Substitutions in a minibinder against a Companilactobacillus phosphotransferase

The target is protein-N(Pi)-phosphohistidine--sugar phosphotransferase from Companilactobacillus.

Target sequence: MGLFSRKKVDEFVAPANGKLIHLDKVSDPVFSQKLMGDGFAVAPSDGTIVAPIGGVIGTVFPTKHALMITSKHGLEIMLHLGIDTVELKGKPFEMFIKEGETVKTGQKLATMDLEQIKAAKKDSSIMTIITNSDAVKEMGTFEEKDVLAGDQALDVTIN

Starting binder, the first template: DLLEEARRELRPFIREFVLAHLRGDVEVWYDVDTDSPVFEAELPDGRYLVLRVSEEGVDIDFTRDRLRR

Nothing here was tested experimentally, and all structures and effects on binding are model predictions.

With the starting template as the point of comparison, the predicted outcome for R11E is a loss. R11, in the binder's first helix, packs against target D134 and forms a salt bridge with it. Glutamate puts a negative charge beside that aspartate, probably turning attraction into repulsion.

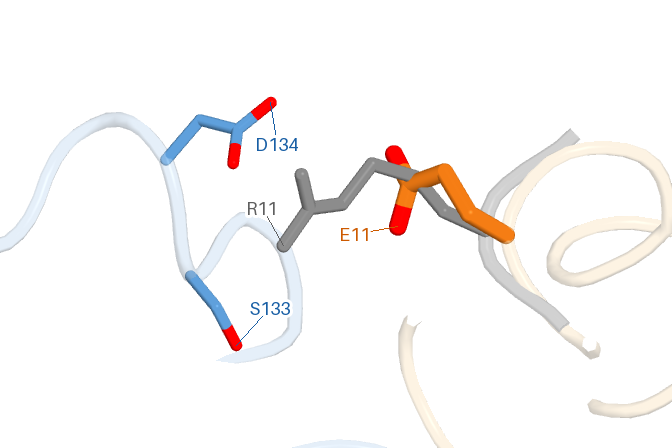
R11E near target S133 and D134, with the old side chain in gray, the new one in orange and target residues in blue. Only one of the repeated predictions is pictured each time, with dashes for its possible hydrogen bonds; only those that persist from model to model count as bonds in the text.

What L22P produces is much weaker predicted binding. L22, in the binder's second helix, rests against target F61 and M78, and its backbone hydrogen-bonds to target H65. The variant has no reliable modelled position on the target. Proline lacks an amide hydrogen and may distort the helix at this contact.

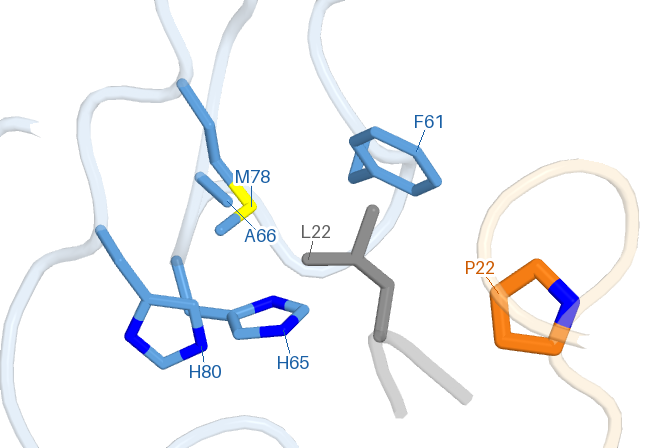
L22P overlaid on the template's pose, with target F61, H65 and M78.

Calculations indicate that F39G strongly disfavors complex formation. F39, on the binder's second strand, covers target P29, V30 and L35, whereas the glycine variant cannot be docked with confidence. Removing the side chain altogether probably leaves a hydrophobic cavity and loosens the strand.

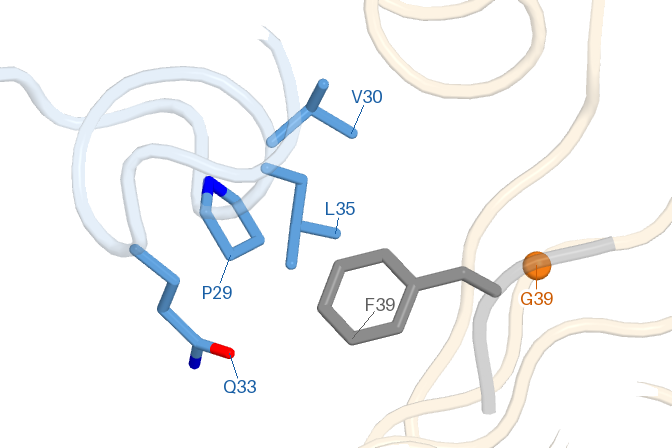
F39G overlaid on the template's pose, with target P29, V30 and L35.

L10F is predicted to weaken binding greatly. L10, in the binder's first helix, lies against target L35, and with phenylalanine no dependable complex emerges. Both side chains are hydrophobic, so the likely difficulty is fitting a larger, rigid ring into the space leucine occupies.

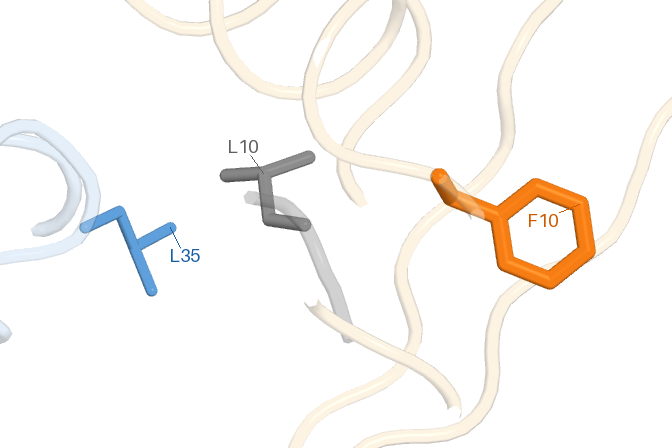
L10F overlaid on the template's pose, with target L35.

F17Y has a large predicted cost for complex formation. F17, in the binder's second helix, sits against target V30, L35 and M36, while the variant's placement is uncertain. Tyrosine adds only a hydroxyl, which may find neither room nor a hydrogen-bond partner among these nonpolar side chains.

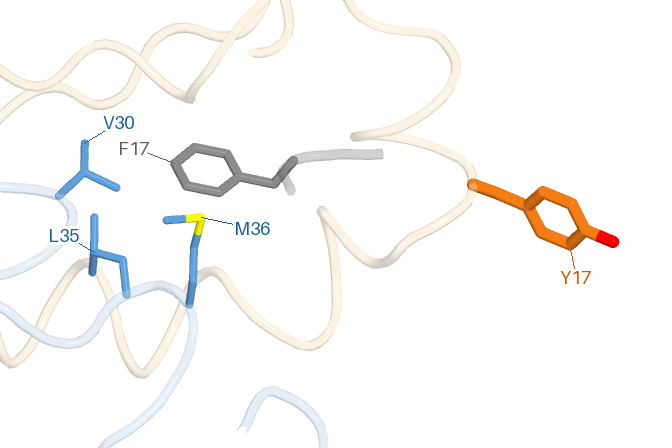
F17Y overlaid on the template's pose, with target V30, L35 and M36.

For L10K, the computed verdict on binding is strongly unfavorable. The leucine that meets target L35 gives way to a charged side chain, and no convincing binding mode remains. Burying that charge is probably costly. Taken with L10F, this suggests that binder position 10 selects for both shape and nonpolar character.

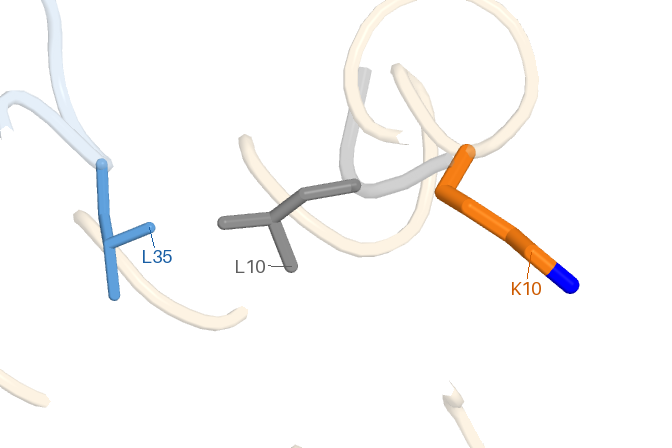
L10K overlaid on the template's pose, with target L35.

Relative to the template, the predicted outcome for I14K is a gain. I14, in the binder's second helix, contacts only target M36. Lysine keeps that contact and adds hydrogen bonds to target S133 and the backbone of target T131, although binder R11 no longer packs against target D134. Lysine probably suits this site because its hydrocarbon stem can lie along the methionine while its amino group reaches polar partners. This variant becomes the template.

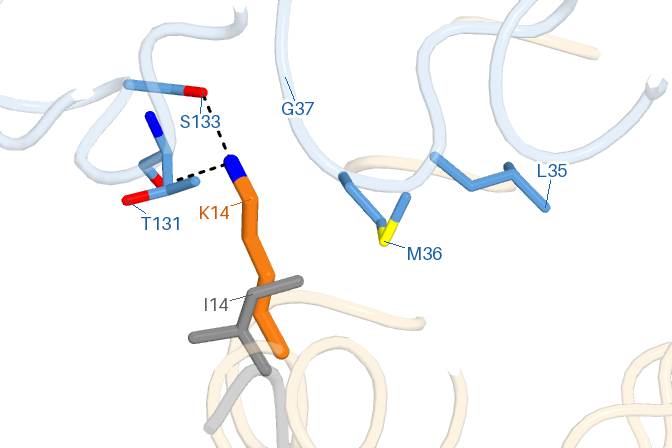
I14K with target M36, T131 and S133.

V18S/L22Y produces far weaker binding in the model. In the binder's second helix, V18 contacts target M36, and L22 contacts target F61, M78 and H65. The variant's docking is unreliable. Serine offers less nonpolar surface and tyrosine may crowd its site, but their effects cannot be separated.

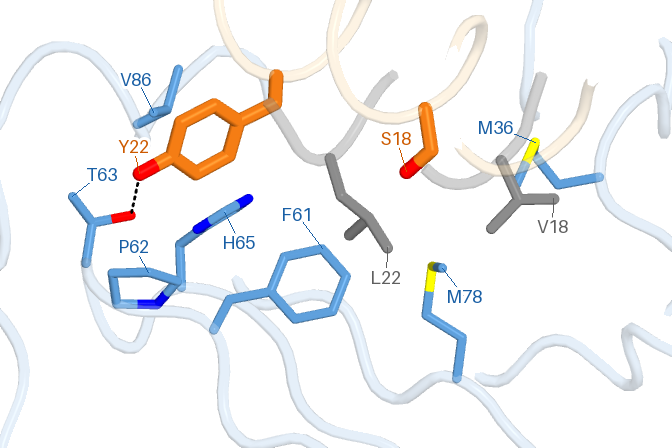
V18S/L22Y with target M36, F61, H65 and M78.

According to the calculations, R23G strongly disfavors complex formation. R23, in the binder's second helix, only grazes target V86, yet the variant has no well-defined place on the target. So slight a contact does not explain the loss. Glycine may instead destabilize the helix.

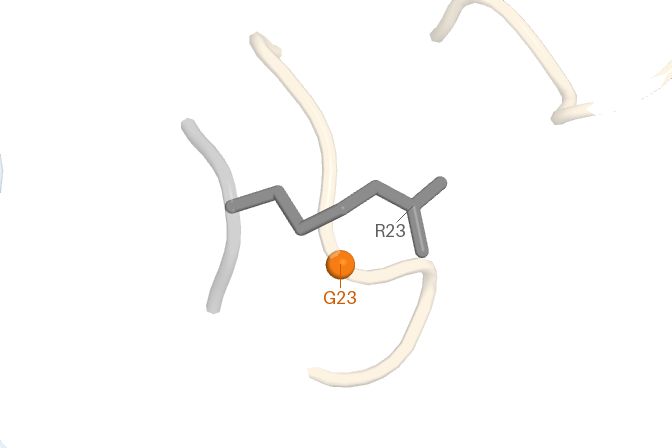
R23G overlaid on the template's pose, with no target residue near enough to be drawn.

F39N is expected to weaken binding sharply. In the current template, F39 lies against target P29, V30, Q33 and L35, and with asparagine the model settles on no trustworthy arrangement. A small polar amide is probably a poor match for this mostly hydrophobic patch and, like glycine, is not well suited to a strand.

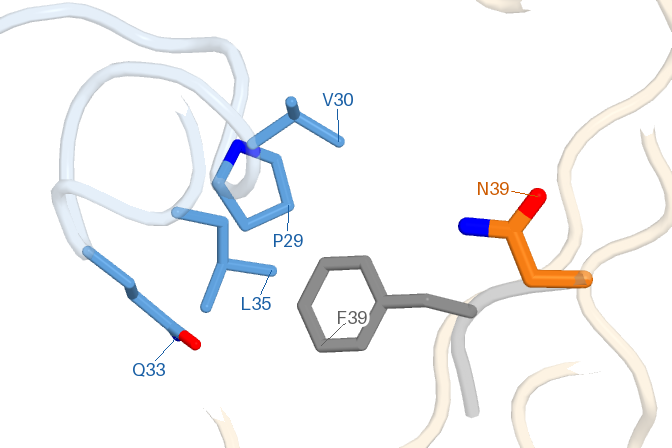
F39N with target P29, V30, Q33 and L35.

K14S/V28A brings a large predicted loss in complex formation. Serine at binder position 14 makes no persistent contact, giving up the lysine's packing on target M36 and its hydrogen bonds to target T131 and S133. On the binder's first strand, alanine only brushes target P29, which V28 packs against. Both side chains appear too short, though neither substitution can be blamed alone.

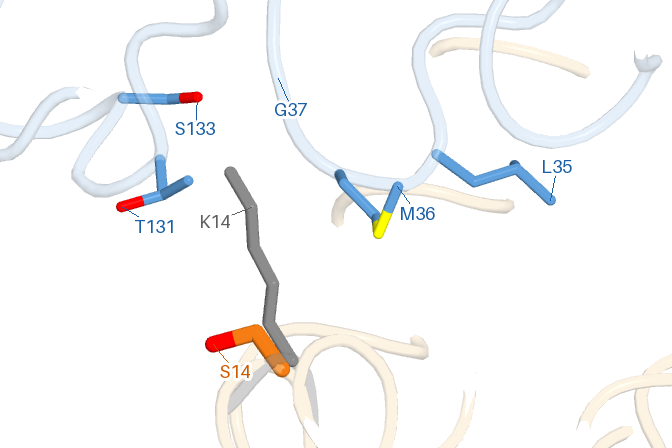
K14S, from the K14S/V28A variant, with target M36, T131 and S133.

For F17V, the predicted verdict is strongly unfavorable. The binder gives up the ring that spans target V30, L35 and M36, and its position on the target becomes uncertain. Valine is probably too small to bridge these residues. With F17Y, this points to a site that needs a large and wholly nonpolar side chain.

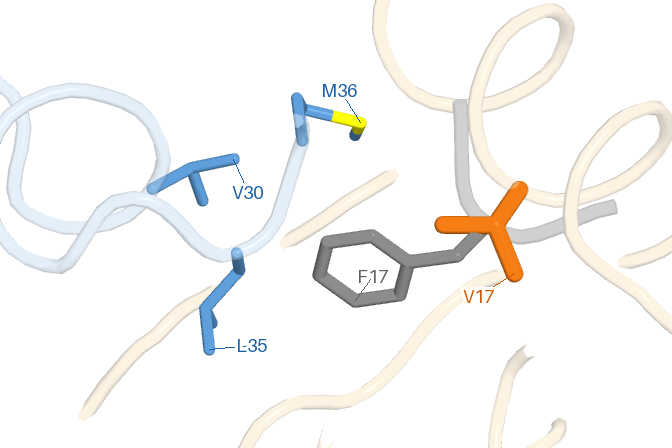
F17V with target V30, L35 and M36.

Set against the template, A6V/H21M is a large predicted loss. Position 6, in the binder's first helix, skims target L35 as either alanine or valine. In the second helix, methionine retains the packing of H21 on target V30, F31 and M36, but loses its contact with target H80 and its hydrogen bond to target D28. The first helix also changes partners, with binder L3 moving from target Q33 to K34 and binder R7 losing its hold on both. The missing hydrogen bond and the altered first helix could each contribute, and neither substitution is tested alone.

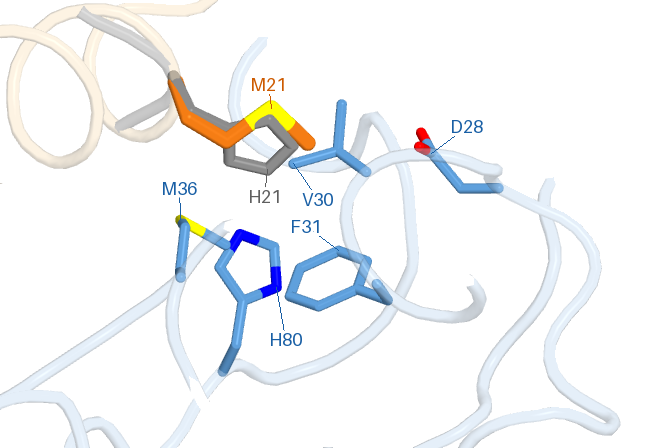
H21M, from the A6V/H21M variant, with target D28, V30, F31, M36 and H80.

What V18I produces is tighter predicted binding. Isoleucine keeps the valine's contact with target M36 and also reaches target T131. The extra carbon probably fills a small gap beside the binder's second helix while preserving its nonpolar face. The template now carries I14K/V18I.

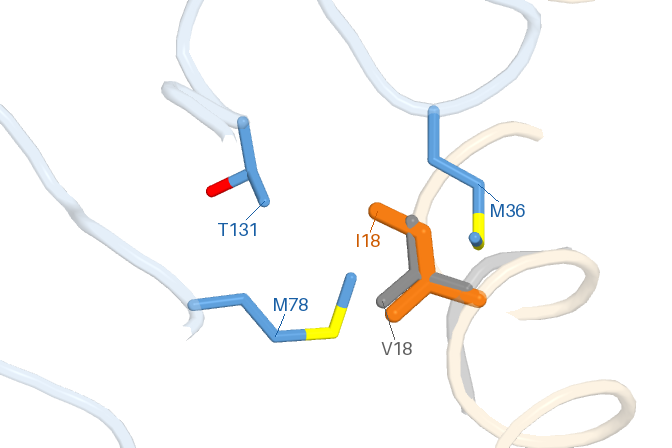
V18I with target M36, M78 and T131.

Calculations indicate that Y30D is roughly neutral toward complex formation. Neither tyrosine nor aspartate at this position on the binder's first strand stays in contact with the target, which may be why so large a chemical change matters little. The template keeps Y30.

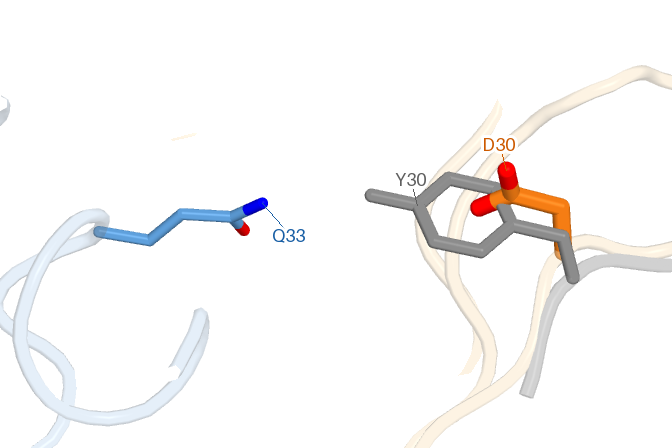
Y30D with target Q33.

P37Q/L67V is predicted to improve binding. On the binder's second strand, P37 makes only glancing contact with target Q33, whereas the longer, polar glutamine hydrogen-bonds to it. Binder position 67 lies in a loop and has no lasting target contact before or after. The new hydrogen bond is a plausible source of the gain, but no variant isolates it. Both substitutions join the template.

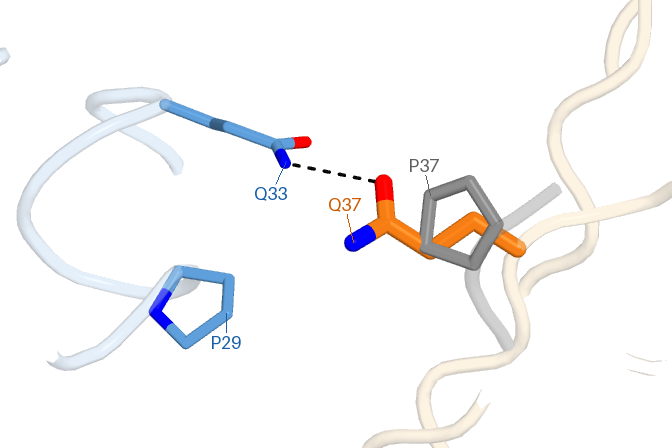
P37Q, from the P37Q/L67V variant, with target P29 and Q33.

L22N makes little difference to predicted complex formation. Asparagine keeps the contact with target F61 and the backbone hydrogen bond to target H65, but loses target M78. It also packs against H65 and adds hydrogen bonds to target H65 and H80, while binder L19 comes to rest on F61. The new contacts appear to offset the lost hydrophobic one, and the template keeps L22.

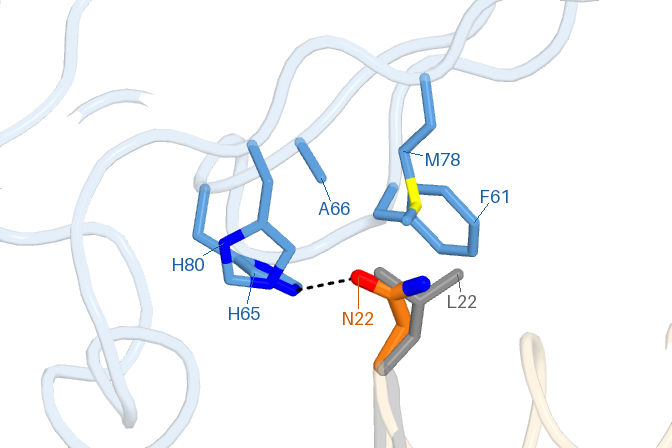
L22N with target F61, H65, M78 and H80.

For F39V, the computed verdict is about neutral. Valine loses the ring's packing on target P29 and V30 and only brushes target L35, while binder L19 gains contact with target F61. Since glycine and asparagine fare far worse on earlier templates, a nonpolar, strand-favoring residue may matter more here than the ring itself. F39 is retained.

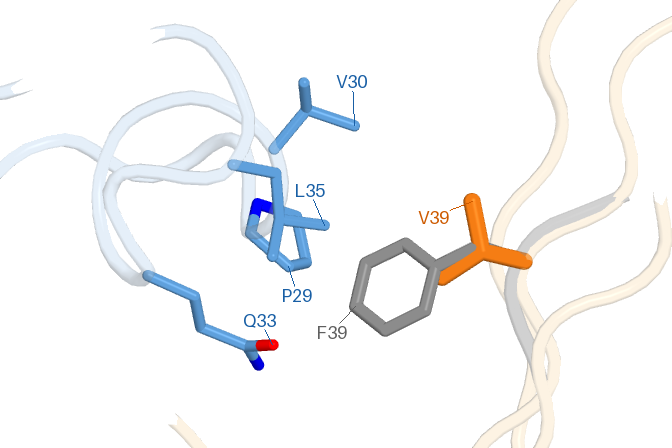
F39V with target P29, V30 and L35.

Compared with the template, the predicted outcome for H21Y is essentially a tie. Like histidine, tyrosine hydrogen-bonds to target D28 and packs against target V30, F31 and M36, and it adds packing on target D28 and H80. Either ring seems able to cover the hydrophobic surface while offering a polar group to the aspartate. H21 is retained.

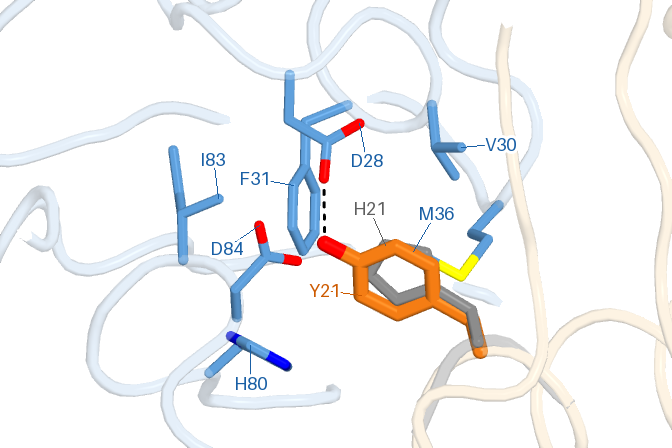
H21Y with target D28, V30, F31, M36 and H80.

The best design overall carries I14K/V18I/P37Q/L67V. Its modelled interface is confident, and its predicted binding is far better than that of the starting binder.

Final sequence: DLLEEARRELRPFKREFILAHLRGDVEVWYDVDTDSQVFEAELPDGRYLVLRVSEEGVDIDFTRDRVRR

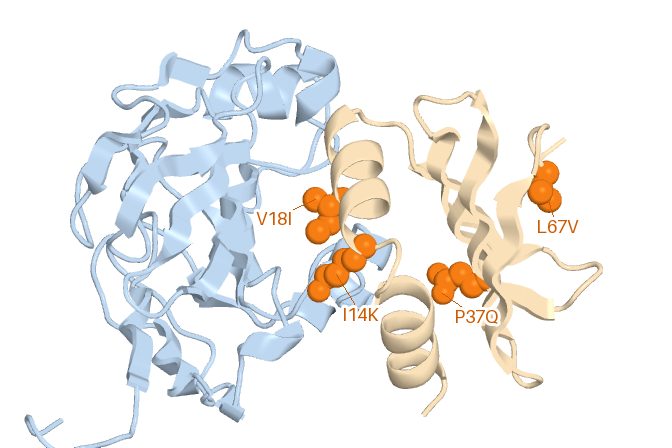
The whole final complex, with the target in pale blue, the binder in pale orange and side chains that differ from the start as orange spheres.

The predictions favor a binder that covers target V30, L35 and M36 with closely fitting nonpolar side chains. On the binder, this means leucine at position 10, phenylalanine at 17 and isoleucine at 18, with a hydrophobic residue at 39, where phenylalanine or valine serves. Binder L51 also packs against target L35, and binder V28 against target P29.

Around this core, the predictions favor polar groups that reach specific partners. Binder R11 pairs with target D134, K14 with target T131 and S133, and a histidine or tyrosine at 21 with target D28. Binder R7 and Q37 hydrogen-bond to target Q33, although the benefit of Q37 is seen only together with V67. Binder position 22 accepts leucine or asparagine against target F61 and H65.

The models disfavor a negative charge at binder position 11, a ring or lysine at 10, a hydroxyl-bearing ring or small side chain at 17, glycine or asparagine at 39, and helix-disrupting residues such as proline at 22 or glycine at 23. V18S/L22Y, K14S/V28A and A6V/H21M are also strongly disfavored as pairs, with the share of each substitution unresolved.